# Substitutions in an antibody Fv against an Actinomycetota cyclase

Our target is a cyclase from Actinomycetota: MAFILGIFDTKDYETWKQMFDSDPAGRKEAATRHRVFRGVDNPNEVFVSVEFPSVEAAETFRERLLASGALANVTVEKEPTLAELVDETSY

We start from this Fv, its heavy chain (HC) and light chain (LC) each numbered sequentially: VH: EVQLEESGGGLVTPGGSLRLSCAASGYSLRNAFLSWVRQTPEKRLEWVAFIIRRGSFTSYPDTVKGRFTISRDDAKNTLYLQMSSLQSEDTAMYYCTRVYNGGMDYWGRGTTLTVSS VL: QAVVTQESALTTSPGETVTLTCRSSTGAVTIGYFPNWVQEKPDHLFTGLIGATSNRAAGVPVRFSGSLIGGKAALTITGAQTEDEAIYFCALGSGFRTVFGGGTKLTVL

Co-folded model of the target and the binder:
């Protein structure tokens, strides 16, 4: 399984979340799970993880996200980056 | 300066096929998200096709899905629209556009398709 | 499917501020609709003005601005000029599923 990971300074989290929930890149149709984290010291900083069943699905989603203009109104701290899960443990 | 130039339009009878081309100059298309938009004789704009970089994803509205195919040849810096099963409702001026920052910033001058008996 | 509605025509004068609006049949327009604006001048000269609600395209005069007002997307021309006489189209949606409004003819007298 593959992931798209990104870090953004949203400047206004509530406005960004409204845009995120509108699903500009077709996340609901392509992804299996997402997580959004807010920075404790900067609540406008978001850490986004989106999980996909394949690398191809993740890459297609990333391209649609970049084309959508969803990132035009944030500061991109980490551009959406393809990643794979290699370790996971519950404590 | 970025320029987009469409070509290949013409007169086609219903049921016919035609391929449009869009050549770019002053900009490498390989980094671009690209679209075809048409303006009908009633002056309405309709999006008809979209393609991502490298071409692994395309999308179409239901009105043309299955009849139109967008493709790109980044080595030739050219975008294509293959159209088949053409109908009179497909008569329009066809434009290629660059999709950038949530809008369509560059447009060509258009090429005319007329579907008539 | 969604219907995007714009004023059919507006008239303004040089130096005045005019606002064009763009409404969706599906509800209030938010930044998640990715409202964007395109200008058509004679003869078939199309230029993108605004993307993603408010992002002015390169080379577009600063008198053009985009915003959301009262549940609609808005294009504001502050200090209209005679060359701004054109048809303005609003489009809603991300790049792979875009719907255009019917266009607003702006006359500058």
């Amino acid at each position: 399984m593959a992931f798209i990971l990104g870090i953004f300074d949203t400047k206004d989290y509530e406005t960004w979340k409204q845009m995120f929930d509108s699903d500009p890149a077709g996340r609901k149709e392509a992804a299996t799970r997402h997580r959004v984290f807010r920075g404790v010291d900067n609540p406008n900083e978001v850490f986004v993880s989106v999980e996909f069943p394949s690398v191809e699905a993740a890459e297609t989603f990333r391209e649609r996200l970049l084309a959508s203009g969803a990132l035009a109104n944030v500061t991109v701290e980490k551009e959406p980056t393809l990643a794979e899960l290699v370790d996971e443990t519950s404590y | 300066e970025v320029q987009l130039e469409e070509s290949g339009g013409g007169l086609v009878t219903p049921g016919g096929s035609l391929r449009l081309s869009c050549a770019a100059s002053g900009y490498s298309l390989r980094n671009a998200f690209l679209s075809w938009v048409r303006q009908t004789p009633e002056k309405r704009l309709e999006w008809v096709a979209f393609i991502i970089r490298r071409g692994s994803f395309t999308s179409y509205p239901d009105t043309v899905k299955g009849r139109f195919t967008i493709s790109r040849d980044d080595a030739k810096n050219t975008l294509y629209l293959q159209m088949s099963s053409l109908q009179s409702e497909d008569t329009a001026m066809y434009y290629c556009t660059r999709v950038y920052n949530g809008g369509m910033d560059y447009w060509g001058r258009g090429t005319t398709l007329t579907v008539s008996s | 499917q969604a219907v995007v509605t714009q004023e059919s025509a507006l008239t303004t004068s040089p130096g005045e501020t005019v606002t064009l609006t763009c409404r969706s049949s599906t509800g209030a327009v938010t930044i998640g609709y990715f409202p964007n604006w395109v200008q058509e001048k004679p003869d078939h000269l199309f230029t993108g003005l605004i993307g993603a609600t408010s992002n002015r395209a390169a080379g577009v005069p600063v008198r053009f601005s985009g915003s959301l007002i009262g549940g609609k997307a808005a294009l504001t021309i502050t200090g209209a000029q005679t060359e701004d006489e054109a048809i303005y189209f609003c489009a809603l949606g991300s790049g792979f599923r875009t719907v255009f409004g019917g266009g607003t003819k702006l006359t500058v007298l």

Every structure and binding outcome here is a computed prediction; nothing has been measured in the laboratory.

## LC Phe96Arg

We begin with LC Phe96Arg, which is predicted to bind far more weakly. The phenylalanine, in CDR-L3, rests against target Pro24, Ala25 and Arg64. The variant has no reliable pose, so we can only infer a cause: lost ring packing, perhaps with repulsion from target Arg64.

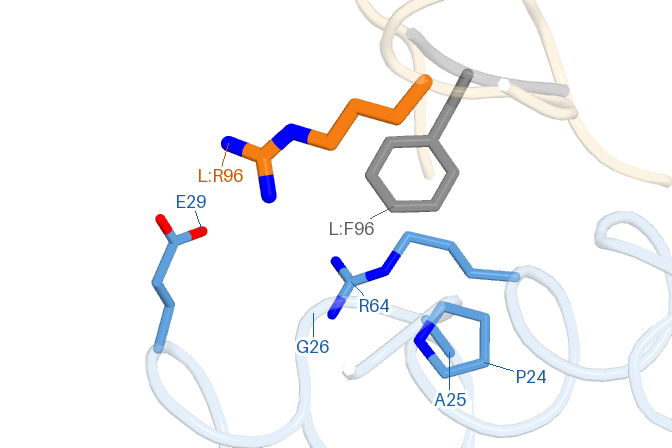
LC Phe96Arg overlaid on the earlier pose, with the old side chain gray, the new one orange, and target residues including Pro24, Ala25 and Arg64 blue. These views use one predicted model apiece and draw its polar contacts as dashes; the discussion ignores those that don't recur across predictions.

## HC Arg53Leu

With HC Arg53Leu, in CDR-H2, predicted affinity decreases sharply. The arginine lies against target Glu63 and forms a salt bridge with it. This variant cannot be placed with confidence either, but leucine has no charge to offer a glutamate, which is a likely reason. We keep the starting design.

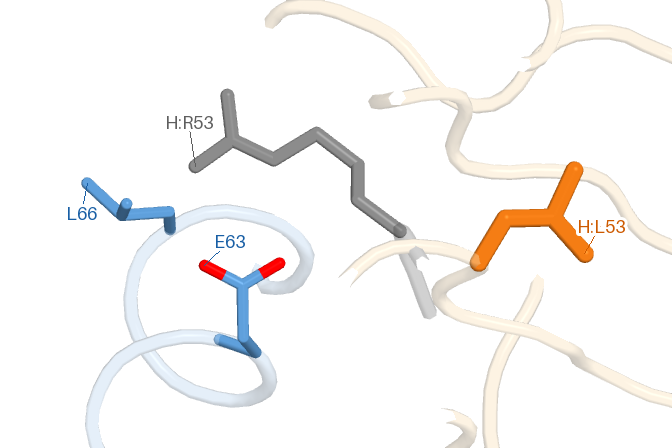
HC Arg53Leu overlaid on the earlier pose, beside target Glu63 and Leu66.

## LC Ser94Asn

Next comes LC Ser94Asn, which the calculation favors. Both residues hydrogen-bond from CDR-L3 to the backbone of target Pro24, but the packing shifts from that proline to target Ser68. HC Arg53 also gains a backbone hydrogen bond to target Glu63. The longer amide may help by spanning the target's loop and helix. This becomes the best design so far.

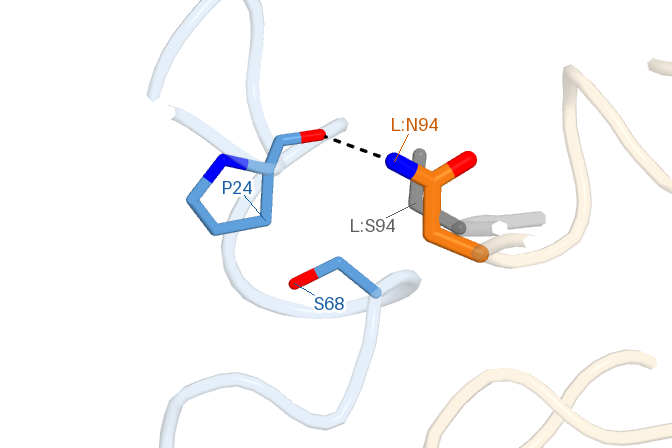
LC Ser94Asn with target Pro24 and Ser68.

## HC Asn101Tyr and LC Phe96Tyr

Together, HC Asn101Tyr and LC Phe96Tyr leave predicted affinity about unchanged. In CDR-H3, the tyrosine packs against target Gly69 and Ala72, which the asparagine only brushes. LC Tyr96 keeps the ring's contacts with target Ala25 and Arg64 and adds a hydrogen bond to the Gly26 backbone. Notice that added contacts need not improve a design. Neither substitution is kept.

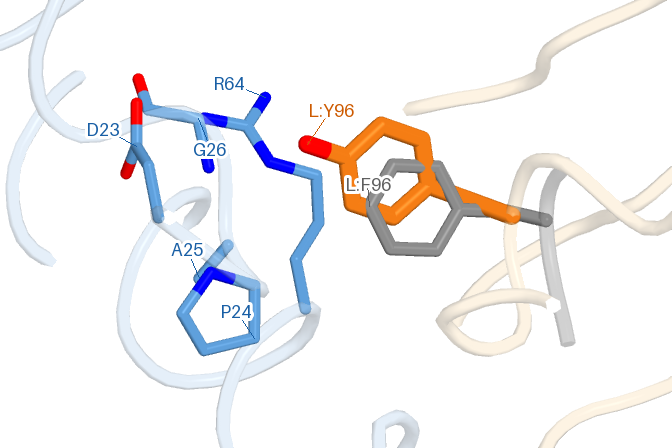
LC Phe96Tyr among target residues including Ala25, Gly26 and Arg64.

## HC Phe33His and HC Tyr100Lys

The pair HC Phe33His and HC Tyr100Lys is strongly disfavored by the calculation. In CDR-H1, the phenylalanine covers target Glu63, Leu66 and Ala67, whereas histidine loses the leucine. In CDR-H3, lysine gives up the tyrosine's faint contact with target Ala67. Poorer hydrophobic cover of the helix is plausible, though we cannot separate the two substitutions.

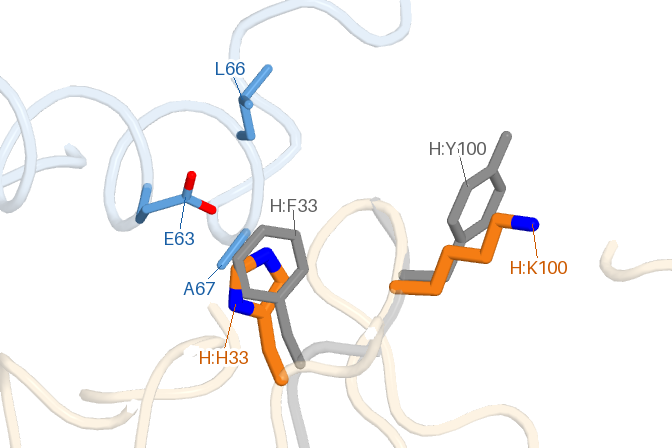
HC Phe33His and HC Tyr100Lys with target Glu63, Leu66 and Ala67.

## HC Gly102Ala

HC Gly102Ala adds a methyl group to CDR-H3 and is predicted to bind more weakly. The glycine makes backbone-to-backbone hydrogen bonds with target Ala67 and Ser68; alanine retains only the Ala67 bond. The backbone bond from HC Arg53 to target Glu63 also goes. In this setting, the methyl may disturb the loop's fit, and glycine stays.

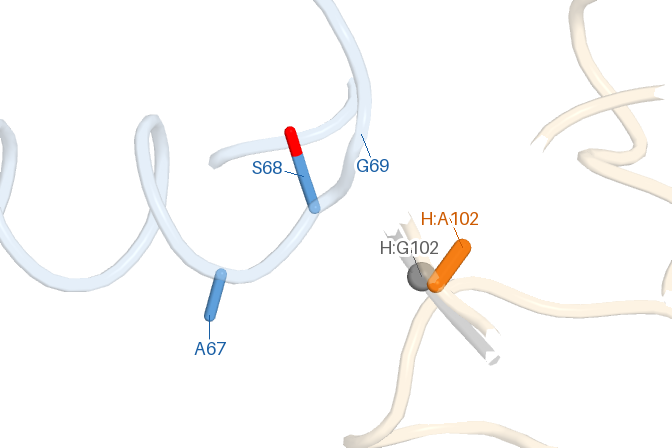
HC Gly102Ala beside target Ala67, Ser68 and Gly69.

## LC Phe34Val

Now take LC Phe34Val, in CDR-L1: predicted affinity increases. The phenylalanine contacts target Met19, Pro24, Ser68, Gly69 and Ala70, while valine merely grazes Pro24 and Ser68. LC Ala52 gains packing against target Gly69, and HC Gly102 loses its bond to target Ser68. These contacts do not readily explain the gain. We carry Val34 forward alongside LC Asn94.

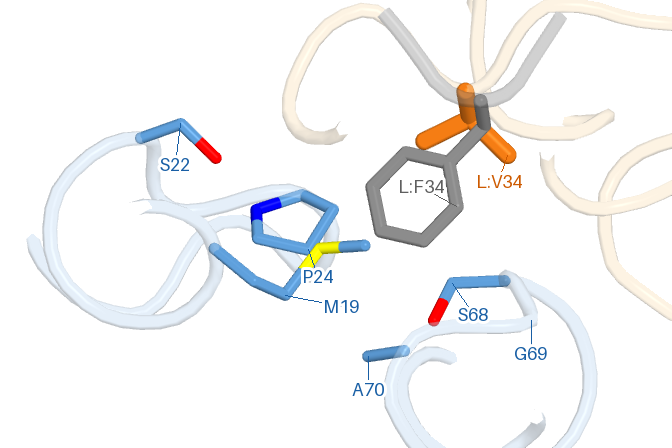
LC Phe34Val with target residues including Met19, Pro24 and Ser68.

## LC Asn94His and LC Gly95Gln

Combining LC Asn94His with LC Gly95Gln is predicted to be advantageous. Histidine gives up the asparagine's hold on target Pro24 and Ser68 and only skims Ser22 and Asp23. Where glycine has no lasting contact, glutamine hydrogen-bonds to the backbone of target Asp23, pairs backbone to backbone with Pro24, and packs against Pro24 and Gly26.

The heavy chain adjusts too: HC Ser56 gains a hydrogen bond to target Thr60, while HC Gly102 loses its bond to target Ala67. The fuller grip on the target loop may explain the gain, but this variant cannot divide the credit. Both substitutions join the best design so far.

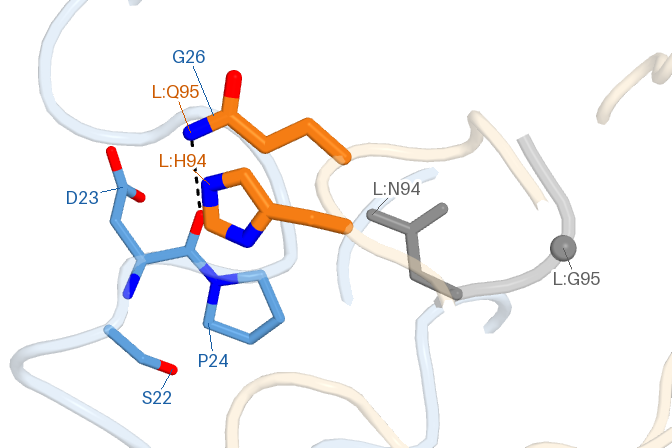
LC Asn94His and LC Gly95Gln near target Ser22, Asp23, Pro24 and Gly26, with the old binder overlaid on the new pose.

## LC Ala52Asn

In CDR-L2, LC Ala52Asn is disfavored by the calculation. The backbone hydrogen bond to target Asn73 survives, and asparagine adds a bond to the backbone of target Gly69. However, LC Ile31 leaves target Thr15 and Gln18 for Asn73. That displacement may cost more than the new bond returns, and we keep alanine.

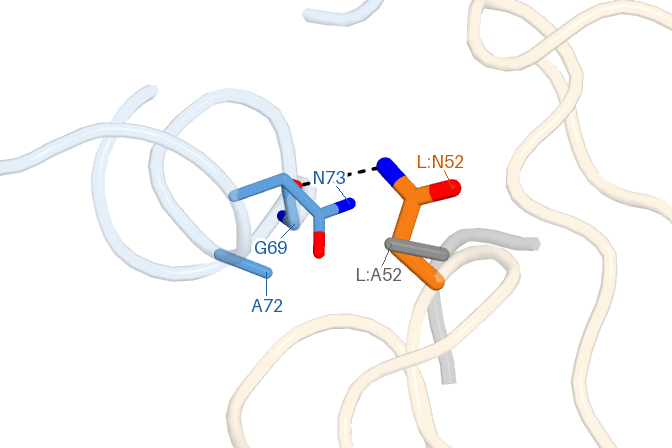
LC Ala52Asn with target Gly69, Ala72 and Asn73.

## HC Val99Pro and LC Val34Ser

Predicted affinity decreases steeply with HC Val99Pro plus LC Val34Ser. Only marginal contacts disappear at the two sites: HC Val99 with target Ala67, and LC Val34 with target Met19. Elsewhere, the light chain loses packing against target Gln18 and Ala72. Proline might distort CDR-H3, or serine might be too polar; the contacts do not settle it.

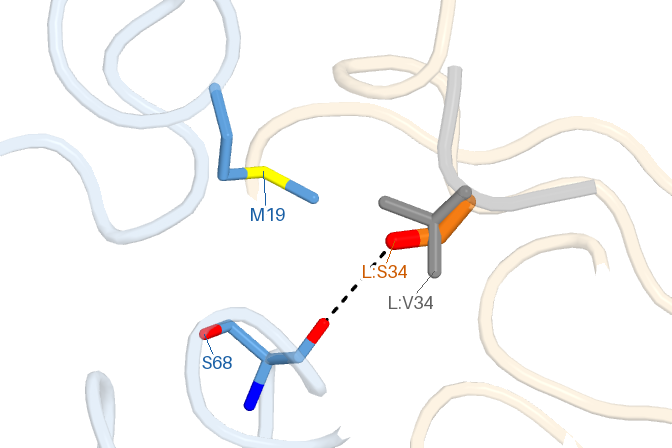
LC Val34Ser with target Met19 and Ser68.

## LC Gln95Lys

On its own, LC Gln95Lys is predicted to be severely damaging. Lysine holds none of the glutamine's contacts with target Asp23, Pro24 and Gly26, and LC Asn55 loses contacts with target Ala72 and Asn73. We can infer that a neutral amide suits this stretch of target backbone much better than a longer, charged side chain.

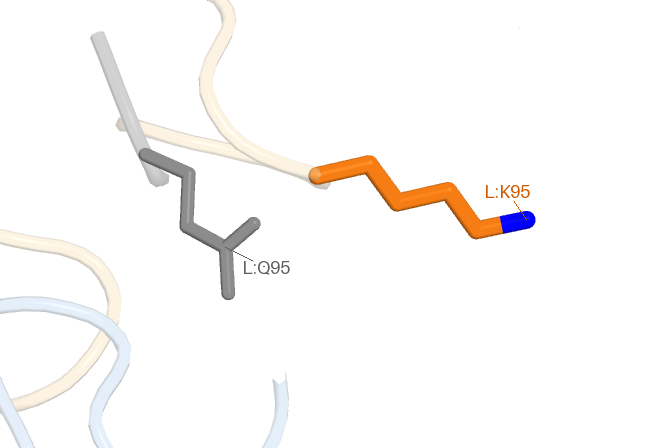
LC Gln95Lys, with the old binder overlaid on the new pose and no target residue near enough to draw.

## HC Gly102Ala and LC His94Asn

The variant with HC Gly102Ala and LC His94Asn is predicted to bind about as tightly as the best design so far. Both outgoing residues touch the target only lightly. Alanine makes a backbone-to-backbone bond with target Ala67, and asparagine bonds to the backbone of target Ser22. LC Ile31 loses target Thr15, perhaps offsetting those gains. Neither is carried forward.

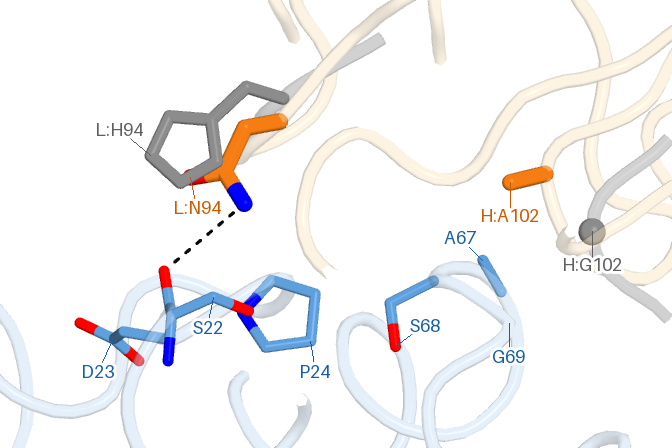
LC His94Asn and HC Gly102Ala with target residues including Ser22 and Ala67.

## HC Gly102Ala alone

By itself, HC Gly102Ala is now predicted to be tolerated, with no gain. The backbone bond to target Ala67 appears, while CDR-L2 loses contacts with target Ala72 and Asn73. Why is this different from before? Possibly because the glycine no longer has a bond to target Ser68 to lose.

The similar result with and without LC His94Asn also suggests that LC Gln95 accounts for the earlier paired gain. We stay with glycine.

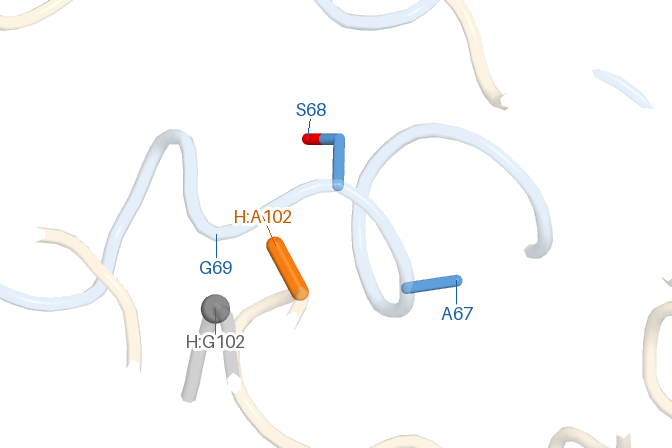
HC Gly102Ala with target Ala67, Ser68 and Gly69.

## HC Phe33Leu and HC Arg54Leu

Put HC Phe33Leu together with HC Arg54Leu, and the Fv is predicted to bind much more weakly. HC Leu54 removes a positive charge near target Arg62 and packs against Glu59, which looks helpful. But HC Leu33 reaches only target Ala67, losing Glu63 and Leu66. The missing ring is the likelier cause, although it is not isolated here.

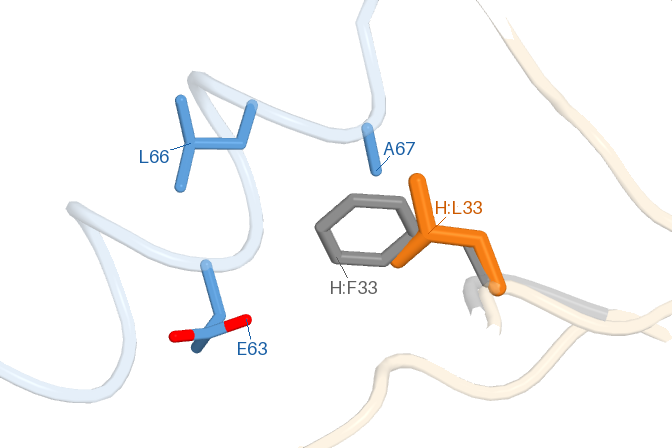
HC Phe33Leu facing target Glu63, Leu66 and Ala67.

## LC Ala52Phe and LC His94Arg

For LC Ala52Phe with LC His94Arg, predicted affinity decreases. Arginine, like histidine, hardly engages the target. Phenylalanine trades the backbone bond to target Asn73 for packing against Met19, Pro24, Gly69 and Ala70, much of the surface once covered by LC Phe34. HC Phe50, HC Asn101 and LC Ile31 all lose contacts, so bulk here may unsettle the wider interface.

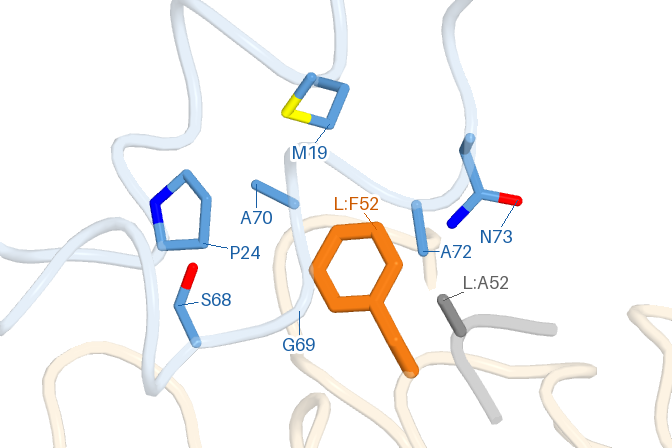
LC Ala52Phe with target residues including Met19, Pro24, Gly69 and Asn73.

## HC Phe33Arg

HC Phe33Arg is heavily disfavored by the calculation. Arginine still reaches target Leu66 and Ala67, and replaces packing against Glu63 with a salt bridge. Yet other binder residues lose contacts with target Gln18, Ala72 and Asn73. With this position isolated, it appears that a complementary charge cannot stand in for a flat, nonpolar ring.

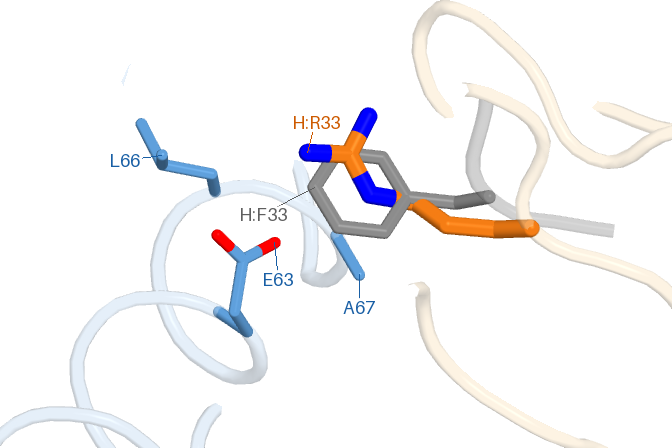
HC Phe33Arg beside target Glu63, Leu66 and Ala67.

## HC Gly102Gln

With HC Gly102Gln, predicted affinity holds roughly steady. Glycine only brushes target Ser68 and Gly69, whereas glutamine hydrogen-bonds to the backbones of target Pro24, Ala67 and Ser68. Meanwhile HC Phe50 loses target Ala67, and LC Ala52 its bond to target Asn73. The gains and losses seem to cancel, and the substitution is not kept.

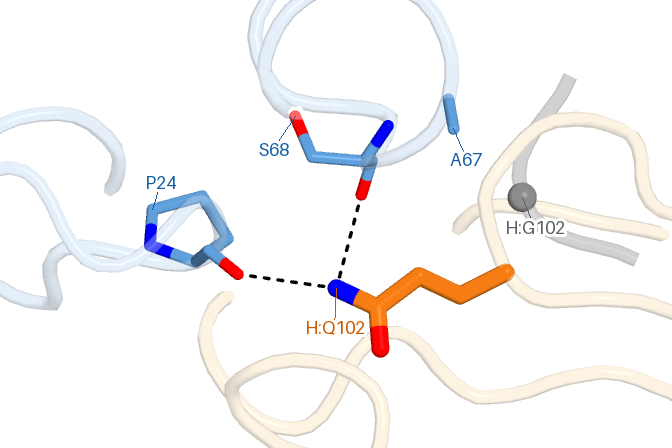
HC Gly102Gln near target Pro24, Ala67 and Ser68, with the old binder overlaid on the new pose.

## HC Ile52Leu and LC Gly32Asp

HC Ile52Leu with LC Gly32Asp is predicted to be highly damaging. Leucine keeps the isoleucine's contacts with target Glu63 and Arg64, and aspartate presses against target Met19 and Ser22, which glycine scarcely meets. But HC Phe33 and HC Arg53 lose their packing against target Glu63, and HC Phe50 against Ala67. Either the altered branching or a crowded carboxylate could be shifting the fit.

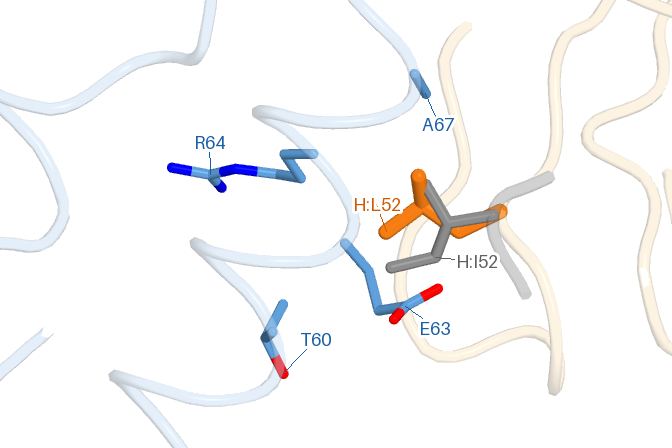
HC Ile52Leu with target Thr60, Glu63, Arg64 and Ala67.

## The design with LC Phe34Val, Ser94His and Gly95Gln

Our best design overall carries LC Phe34Val, LC Ser94His and LC Gly95Gln, with the heavy chain unchanged. It is predicted to bind far more tightly than the starting Fv, and its interface is modelled with confidence.

Here is its sequence: VH: EVQLEESGGGLVTPGGSLRLSCAASGYSLRNAFLSWVRQTPEKRLEWVAFIIRRGSFTSYPDTVKGRFTISRDDAKNTLYLQMSSLQSEDTAMYYCTRVYNGGMDYWGRGTTLTVSS VL: QAVVTQESALTTSPGETVTLTCRSSTGAVTIGYVPNWVQEKPDHLFTGLIGATSNRAAGVPVRFSGSLIGGKAALTITGAQTEDEAIYFCALGHQFRTVFGGGTKLTVL

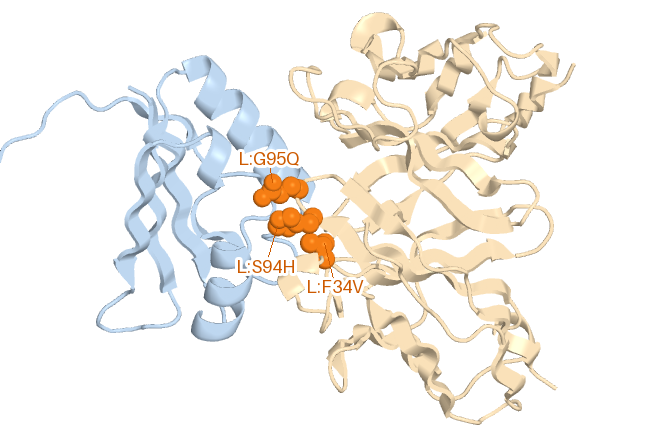
The whole final complex, with the target pale blue, the binder pale orange, and side chains that differ from the start as orange spheres.

So what does this target want? Along its helix from Thr60 to Ala67, the predictions favor nonpolar packing from HC Phe33, supported by HC Phe50, Ile52 and Phe57, and a salt bridge from HC Arg53 to target Glu63. At the target loop from Asp23 to Gly26, they favor glutamine at LC 95 for backbone hydrogen bonds, and an aromatic ring at LC 96. LC 94 appears to accept histidine or asparagine.

Around these anchors, the calculation prefers compact residues, valine at LC 34 and alanine at LC 52, with LC Ile31 against target Thr15, Gln18 and Met19, and LC Asn55 at target Ala72 and Asn73. Enlarging HC Gly102 brings no predicted benefit.

The predictions argue against positive charges at HC 33, LC 95 and LC 96, against removing the charge at HC 53, and against judging a substitution by its new contacts without checking what the rest of the interface gives up.